Scientist: The target is the LITAF domain-containing protein from Secundilactobacillus pentosiphilus: MTETKEQQGCPYCHEPFKNLLVEPGIAEYITLTGNIYSLTTEIANFGFTNFPLSYCPCCGRKLGDHD

The starting nanobody, numbered sequentially, is: QVQLQESGGGLVAAGGSLRLSCAASGNTSGIQLMGWYRQAPGKERELVASIFRGGLTDYADSVKGRFTISRDNAKNTVYLAMASLKPEDTAVYYCAAIQARYDGFTTYYRNEYDYWGQGTQVTVSS

Predicted structure:
Amino acid sequence: MTETKEQQGCPYCHEPFKNLLVEPGIAEYITLTGNIYSLTTEIANFGFTNFPLSYCPCCGRKLGDHD
Amino acid sequence: QVQLQESGGGLVAAGGSLRLSCAASGNTSGIQLMGWYRQAPGKERELVASIFRGGLTDYADSVKGRFTISRDNAKNTVYLAMASLKPEDTAVYYCAAIQARYDGFTTYYRNEYDYWGQGTQVTVSS
Repeated sequence: MTETKEQQGCPYCHEPFKNLLVEPGIAEYITLTGNIYSLTTEIANFGFTNFPLSYCPCCGRKLGDHD
Repeated sequence: QVQLQESGGGLVAAGGSLRLSCAASGNTSGIQLMGWYRQAPGKERELVASIFRGGLTDYADSVKGRFTISRDNAKNTVYLAMASLKPEDTAVYYCAAIQARYDGFTTYYRNEYDYWGQGTQVTVSS
């Protein structure tokens, strides 16, 4: 499926991955490690979470699926 | 498997400065949290500072304003700049890392590090 113009330019799901959330002590962004995209949430004094993504939550681009 | 190698420890006079380095090697993909811990004789190991892949930092209250943690993600290396050193900072300093898994929703806690270095001695003379 061909990506739309908005999907091709989405800053949240392309490197360098613009932060989805920035608050004191919390950062949330999409990471790419190997061929796996994840939503990563970093929380000061606690730890972090990873949640694998198949689609960008911002633009709907299918992640990791190309020719 | 990840191997962590510390360097930069030594003997320094009170009020002095040191810069510790820790390089990760091996299968370093997915190293998300790196940090420094220290252990003085007769005491439990304690967090000094940690830094996430995204740049958020945590510091122990005892080192805030004196120590700075930083990270070079391209080199998989973490640094600890230590200034205004006190005799109480004397300890073995350990590098530690958490490697994330990407096969499901997972929570990683800051005190549950997967990998540890061998430690480097820092001695601050009065």

Colleague: All structures and binding outcomes here are computed predictions, not laboratory measurements.

Scientist: What does F to Y at binder position 105 do?

Colleague: F105, in CDR3, rests against target T49 and F51. Predicted binding is about the same, so the baseline stays. Tyrosine keeps F51 and trades T49 for N50, suggesting either ring suits.

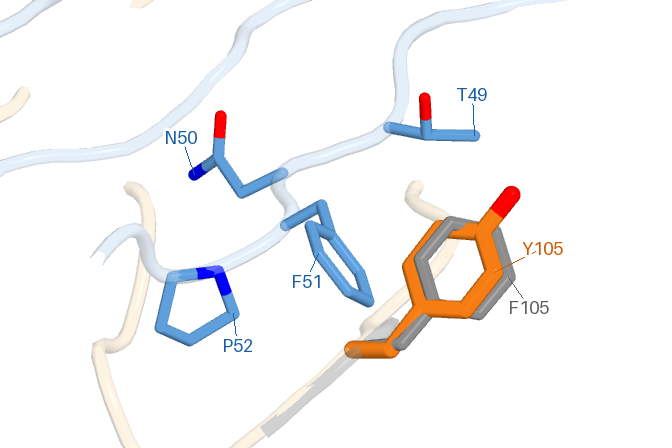
Position 105, F (gray) to Y (orange), with target T49, N50 and F51 (blue). The close-ups each come from a single predicted structure, whose polar contacts are dashed; only those that persist from model to model count as bonds in the text.

Scientist: And F to V at 52, with T to H at 106?

Colleague: F52, in CDR2, touches target E42, I43, G47 and F48, while T106 pairs backbones with target N50. Predicted binding is weaker. No reliable pose emerges; losing the ring may matter, but either mutation could be responsible.

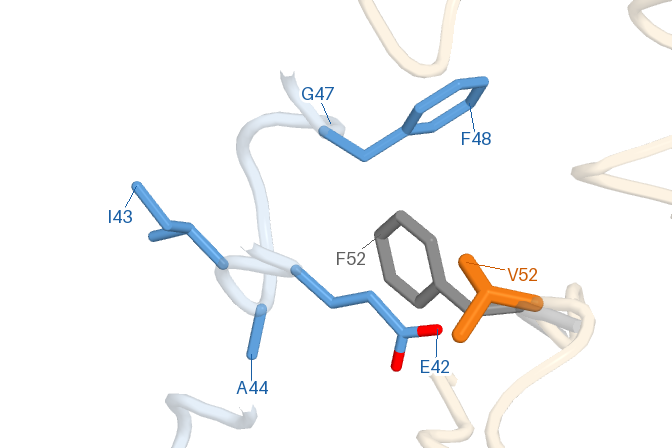
F to V at 52, with target E42, I43 and F48.

Scientist: What about L to F at 33, plus Y to K at 108?

Colleague: Both original residues contact target F48, Y108 also through backbone hydrogen bonding. The pair weakens predicted binding. Its placement is uncertain, though the hydrophobic cover over F48 plausibly suffers.

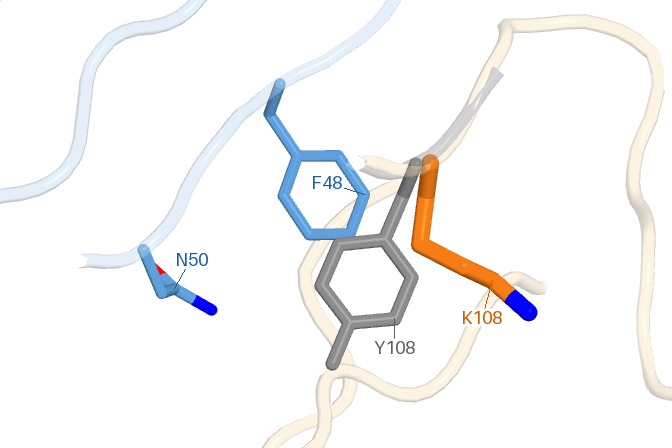
Y to K at 108, with target F48 and N50.

Scientist: D to R at 103, with R to E at 110?

Colleague: D103 grazes target P52; R110 lies against target N45 and F46, bonding to their backbones. Binding is predicted to be weaker. Without a dependable pose, neither charge reversal can be singled out.

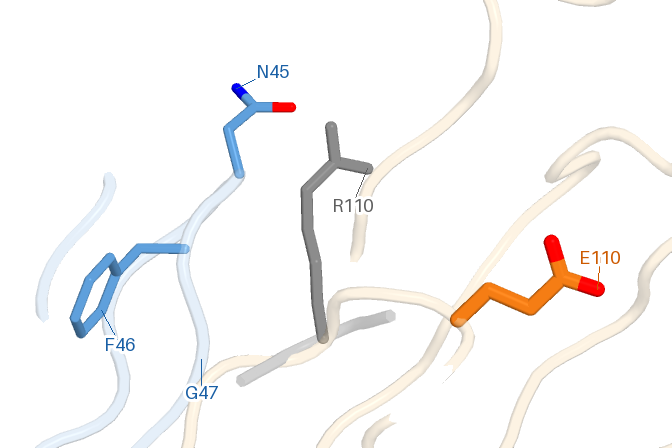
R to E at 110, overlaid on the earlier pose, with target N45 and F46.

Scientist: How does T to I at 107 fare?

Colleague: T107 sits against target F46 and T49. Predicted binding hardly moves, so threonine stays. Isoleucine touches the same pair, apparently gaining little from being more hydrophobic.

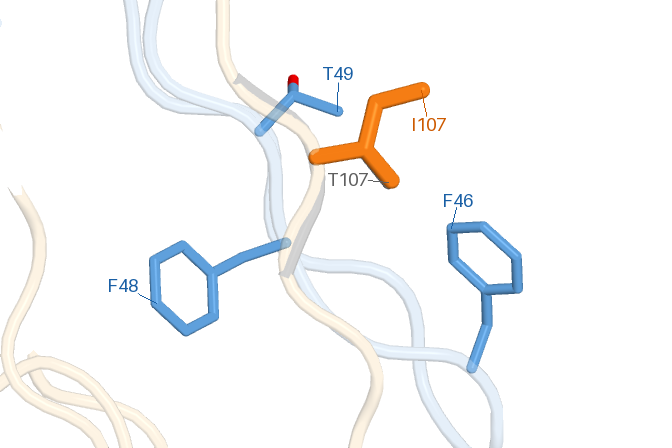
T to I at 107, with target F46 and T49.

Scientist: L to W at 56, with D to L at 103?

Colleague: L56, in CDR2, meets target G25, I26, A27 and E42, while D103 is peripheral. Predicted binding is far weaker. Tryptophan may be too bulky, but there is no trustworthy pose, and the mutations aren't separated.

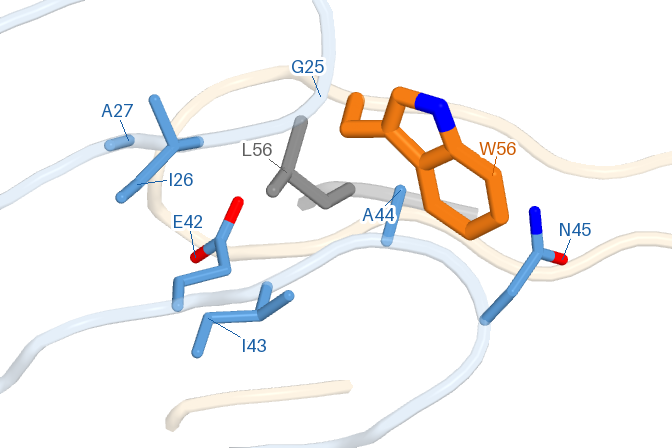
L to W at 56, with target G25, I26, A27 and E42.

Scientist: What about F to Y at 52?

Colleague: That ring lies on target E42, I43, G47 and F48. Predicted binding is essentially unchanged, and the baseline stays. Tyrosine adds hydrogen bonds to the I43 and G47 backbones, perhaps only repaying the cost of taking its hydroxyl out of water.

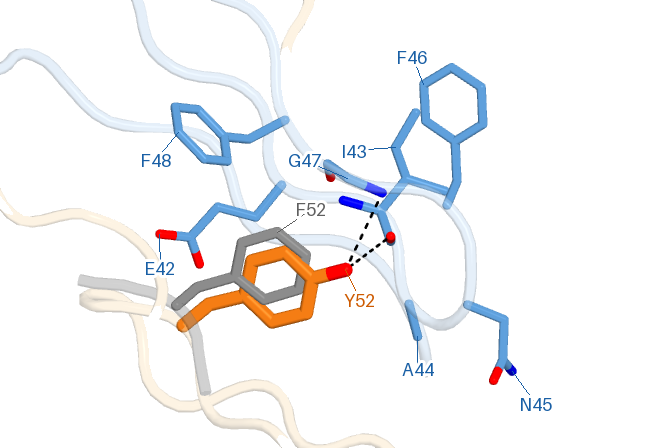
F to Y at 52, with target I43, G47 and F48.

Scientist: And F to I at 52, with Y to P at 109?

Colleague: F52 covers that same patch, and Y109 leans on target F46. This candidate has much weaker predicted binding. Its pose is unresolved, but both rings are gone, and proline could distort the CDR3 stretch that pairs with the target's strand.

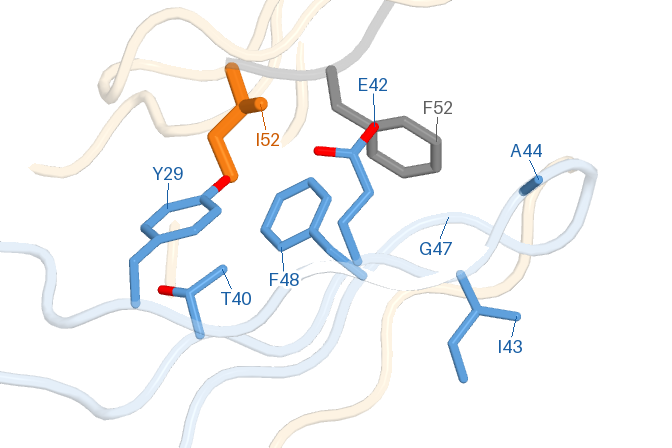
F to I at 52, with target E42, I43 and F48.

Scientist: G to A at 30, with Y to F at 109?

Colleague: G30, in CDR1, scarcely reaches target T33; Y109 contacts target F46. Predicted binding holds level, and neither is kept. The contacts persist, suggesting the hydroxyl at 109 is dispensable.

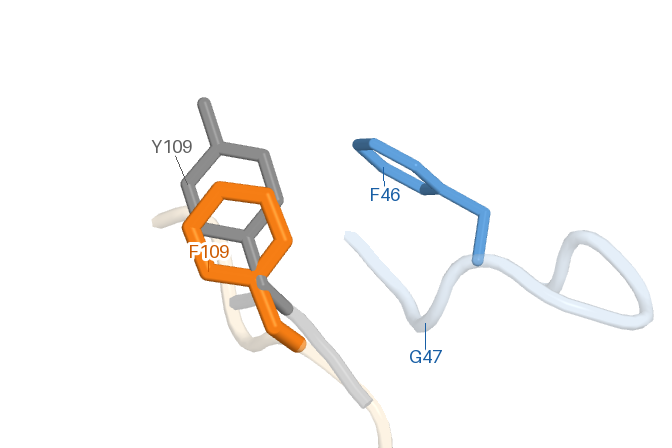
Y to F at 109, with target F46 and G47.

Scientist: What about Q to H at 32, with F to Y at 52?

Colleague: Q32 hydrogen-bonds to target Y29 and E42 and, like F52, touches target F48. Predicted binding is stronger, making this the baseline. Histidine keeps those contacts and adds target T40, while tyrosine bonds to the target's I43 and G47 backbones. Binder R53 gains target T31 and L32, though some packing elsewhere is lost. Since tyrosine alone was neutral, histidine probably helps, by itself or in combination.

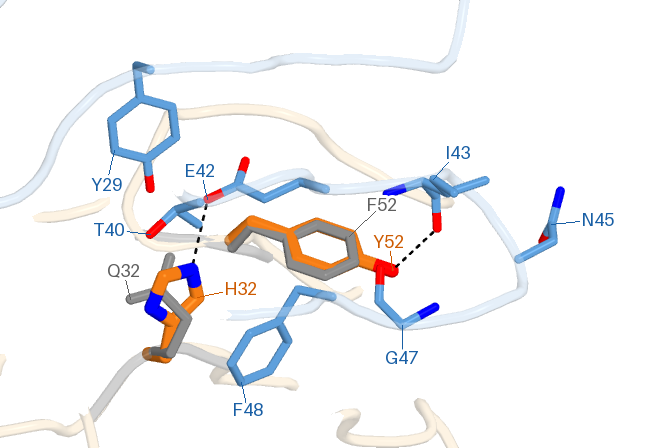
Q to H at 32 and F to Y at 52, with target Y29, T40, E42 and F48.

Scientist: And G to R at 104?

Colleague: G104 only brushes target N50 and P52. Predicted binding strengthens, and arginine joins the baseline. It too makes little contact. Binder D103 gains target I36 and Y102 loses a backbone bond to target S38, so the loop may shift, but the contacts don't clearly explain the gain.

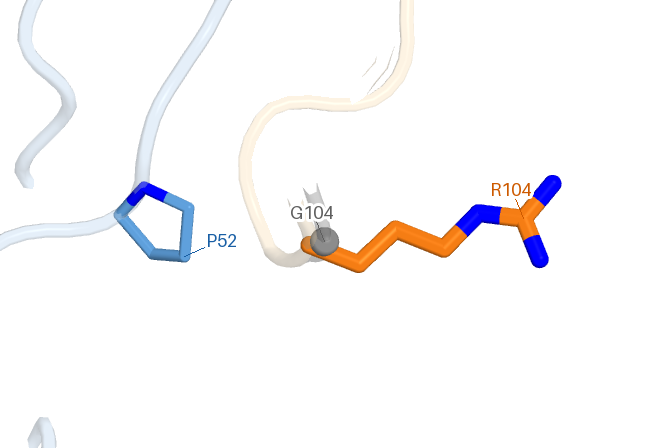
G to R at 104, with target P52.

Scientist: G to S at 30, with R to N at 110?

Colleague: G30 skims target T33; R110 touches target N45 and pairs backbones with F46. Predicted binding is similar, so the baseline stands. Asparagine preserves those contacts, which apparently don't require arginine, and binder T106 adds a bond to target N50.

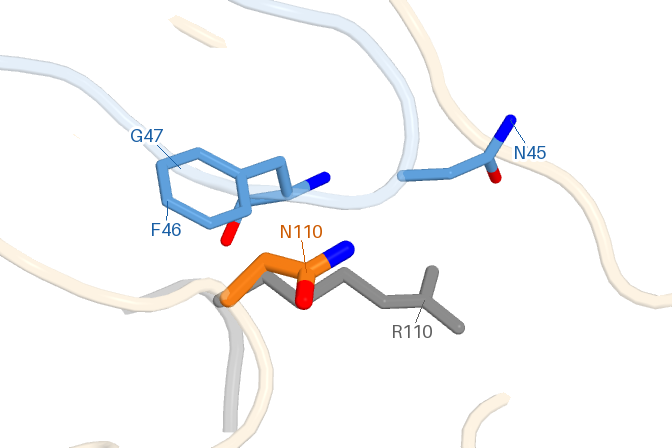
R to N at 110, with target N45 and F46.

Scientist: What if F to Y at 105 accompanies T to I at 107?

Colleague: In this baseline, F105 touches target F51 and T107 touches target T49. There is no appreciable change in predicted binding, and neither is adopted. Both contacts remain, and isoleucine adds target F46 without evident benefit.

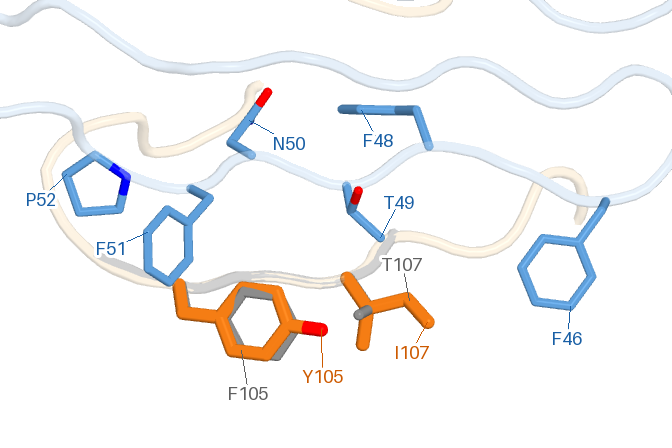
F to Y at 105 and T to I at 107, with target F46, T49 and F51.

Scientist: G to N at 54?

Colleague: The G54 backbone hydrogen-bonds to target Y29 and E42. Predicted binding stays about level, so glycine remains. Asparagine keeps both bonds and settles against Y29, seemingly too little to matter alone.

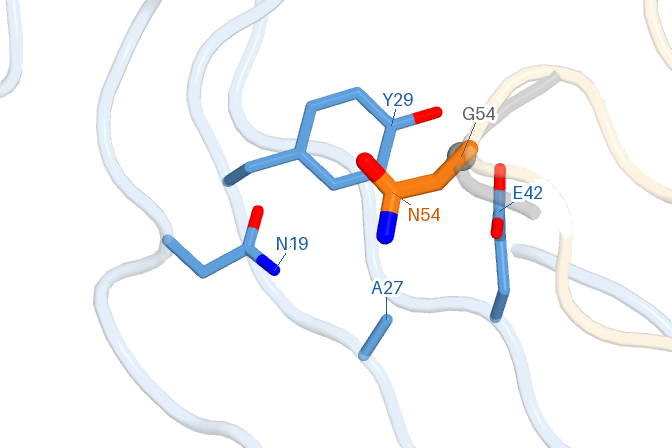
G to N at 54, with target A27, Y29 and E42.

Scientist: How about Y to N at 52, with D to V at 58?

Colleague: Y52 contacts target E42, I43, G47 and F48; D58 touches target A44 and bonds to the N45 backbone. Far weaker binding is predicted. No credible pose results, possibly because CDR2 loses both a ring and a hydrogen-bonding carboxylate.

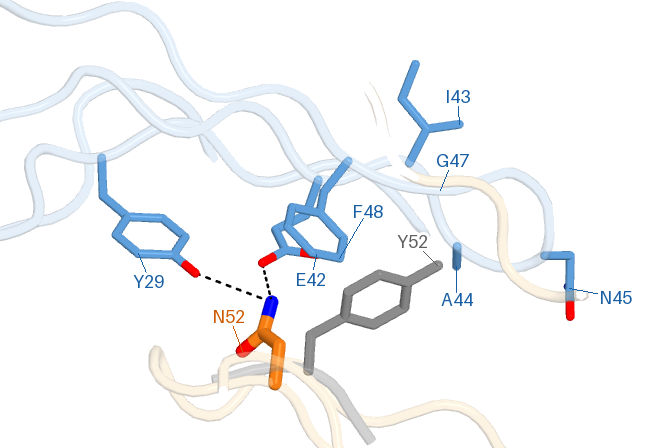
Y to N at 52, with target E42, I43, G47 and F48.

Scientist: G to N at 54, with Y to T at 102?

Colleague: G54 bonds to target Y29 and E42; Y102 spans target T31, T33, S38 and N50. Predicted binding becomes much weaker. Threonine reaches only target T33 and I36, and binder R53 loses its bonds to target L32 and T33. Asparagine alone was neutral, so the missing ring is the likely cause.

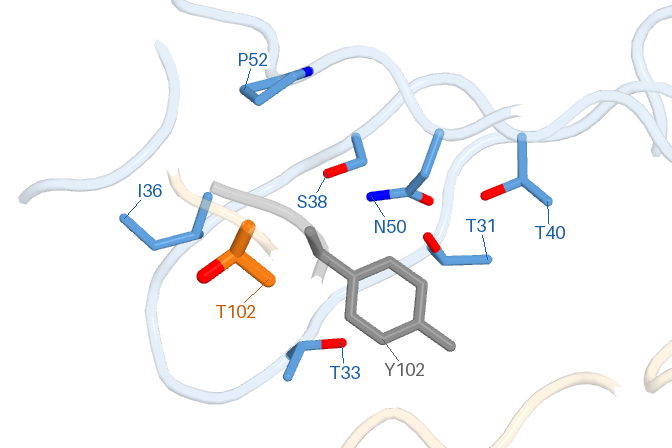
Y to T at 102, with target T31, T33, S38 and N50.

Scientist: And L to V at 33, with Y to T at 102?

Colleague: L33 now only grazes target F48, while Y102 bridges the target's strands. Again predicted binding is far weaker. Valine contacts F48, but threonine reaches just target T33 and I36, and binder R53 loses its T33 bond. The shared mutation suggests 102 needs a large side chain.

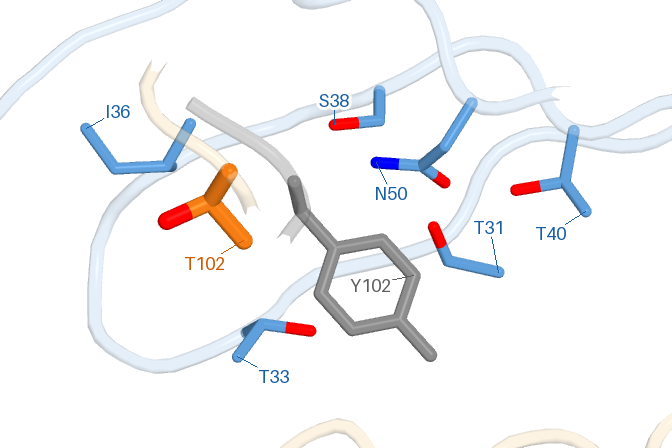
Y to T at 102, with target T33, I36 and S38.

Scientist: What about G to N at 54, with R to N at 110?

Colleague: G54 bonds to target Y29 and E42; R110 lies along target N45 and F46. Together the mutations give stronger predicted binding, and both are kept. Those contacts survive, and N54 nestles against target A27 and Y29. Neither helped in earlier candidates, so the gain may depend on the pairing, for reasons the contacts don't reveal.

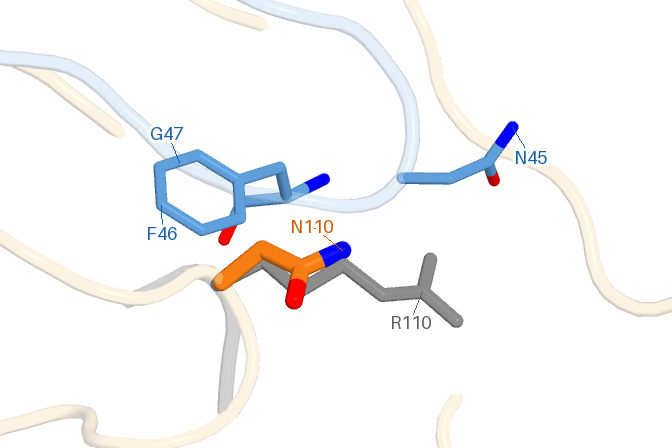
R to N at 110, with target N45, F46 and G47.

Scientist: Which design is best overall?

Colleague: That one, carrying H32, Y52, N54, R104 and N110, with far stronger predicted binding than the start: QVQLQESGGGLVAAGGSLRLSCAASGNTSGIHLMGWYRQAPGKERELVASIYRNGLTDYADSVKGRFTISRDNAKNTVYLAMASLKPEDTAVYYCAAIQARYDRFTTYYNNEYDYWGQGTQVTVSS

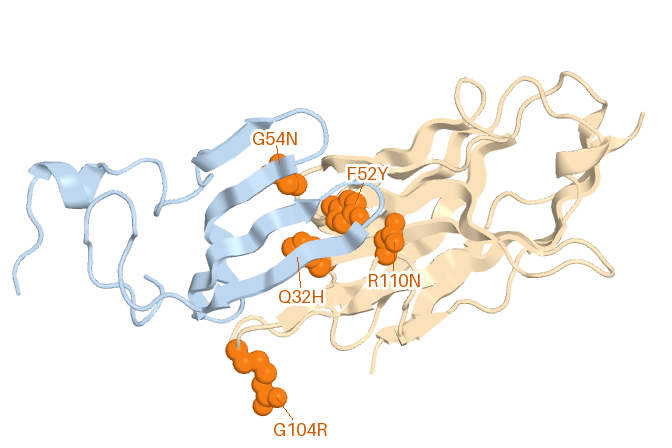
The final complex, target pale blue and binder pale orange, with changed side chains as orange spheres.

Scientist: So what does this target want from a binder?

Colleague: The predictions favor a CDR3 whose backbone at 106, 108 and 110 pairs with target N50, F48 and F46, while binder H32, L33, Y52, I98, A100 and Y108 surround target F48. They favor aromatic rings at 52 and 102, with histidine at 32 accompanying tyrosine at 52, arginine at 104, and asparagines at 54 and 110 together. Either F or Y serves at 105 and 109, and T or I at 107.

They argue against shrinking 52 or 102. On evidence from paired mutations only, they also discourage tryptophan at 56, valine at 58, lysine at 108, proline at 109 and glutamate at 110.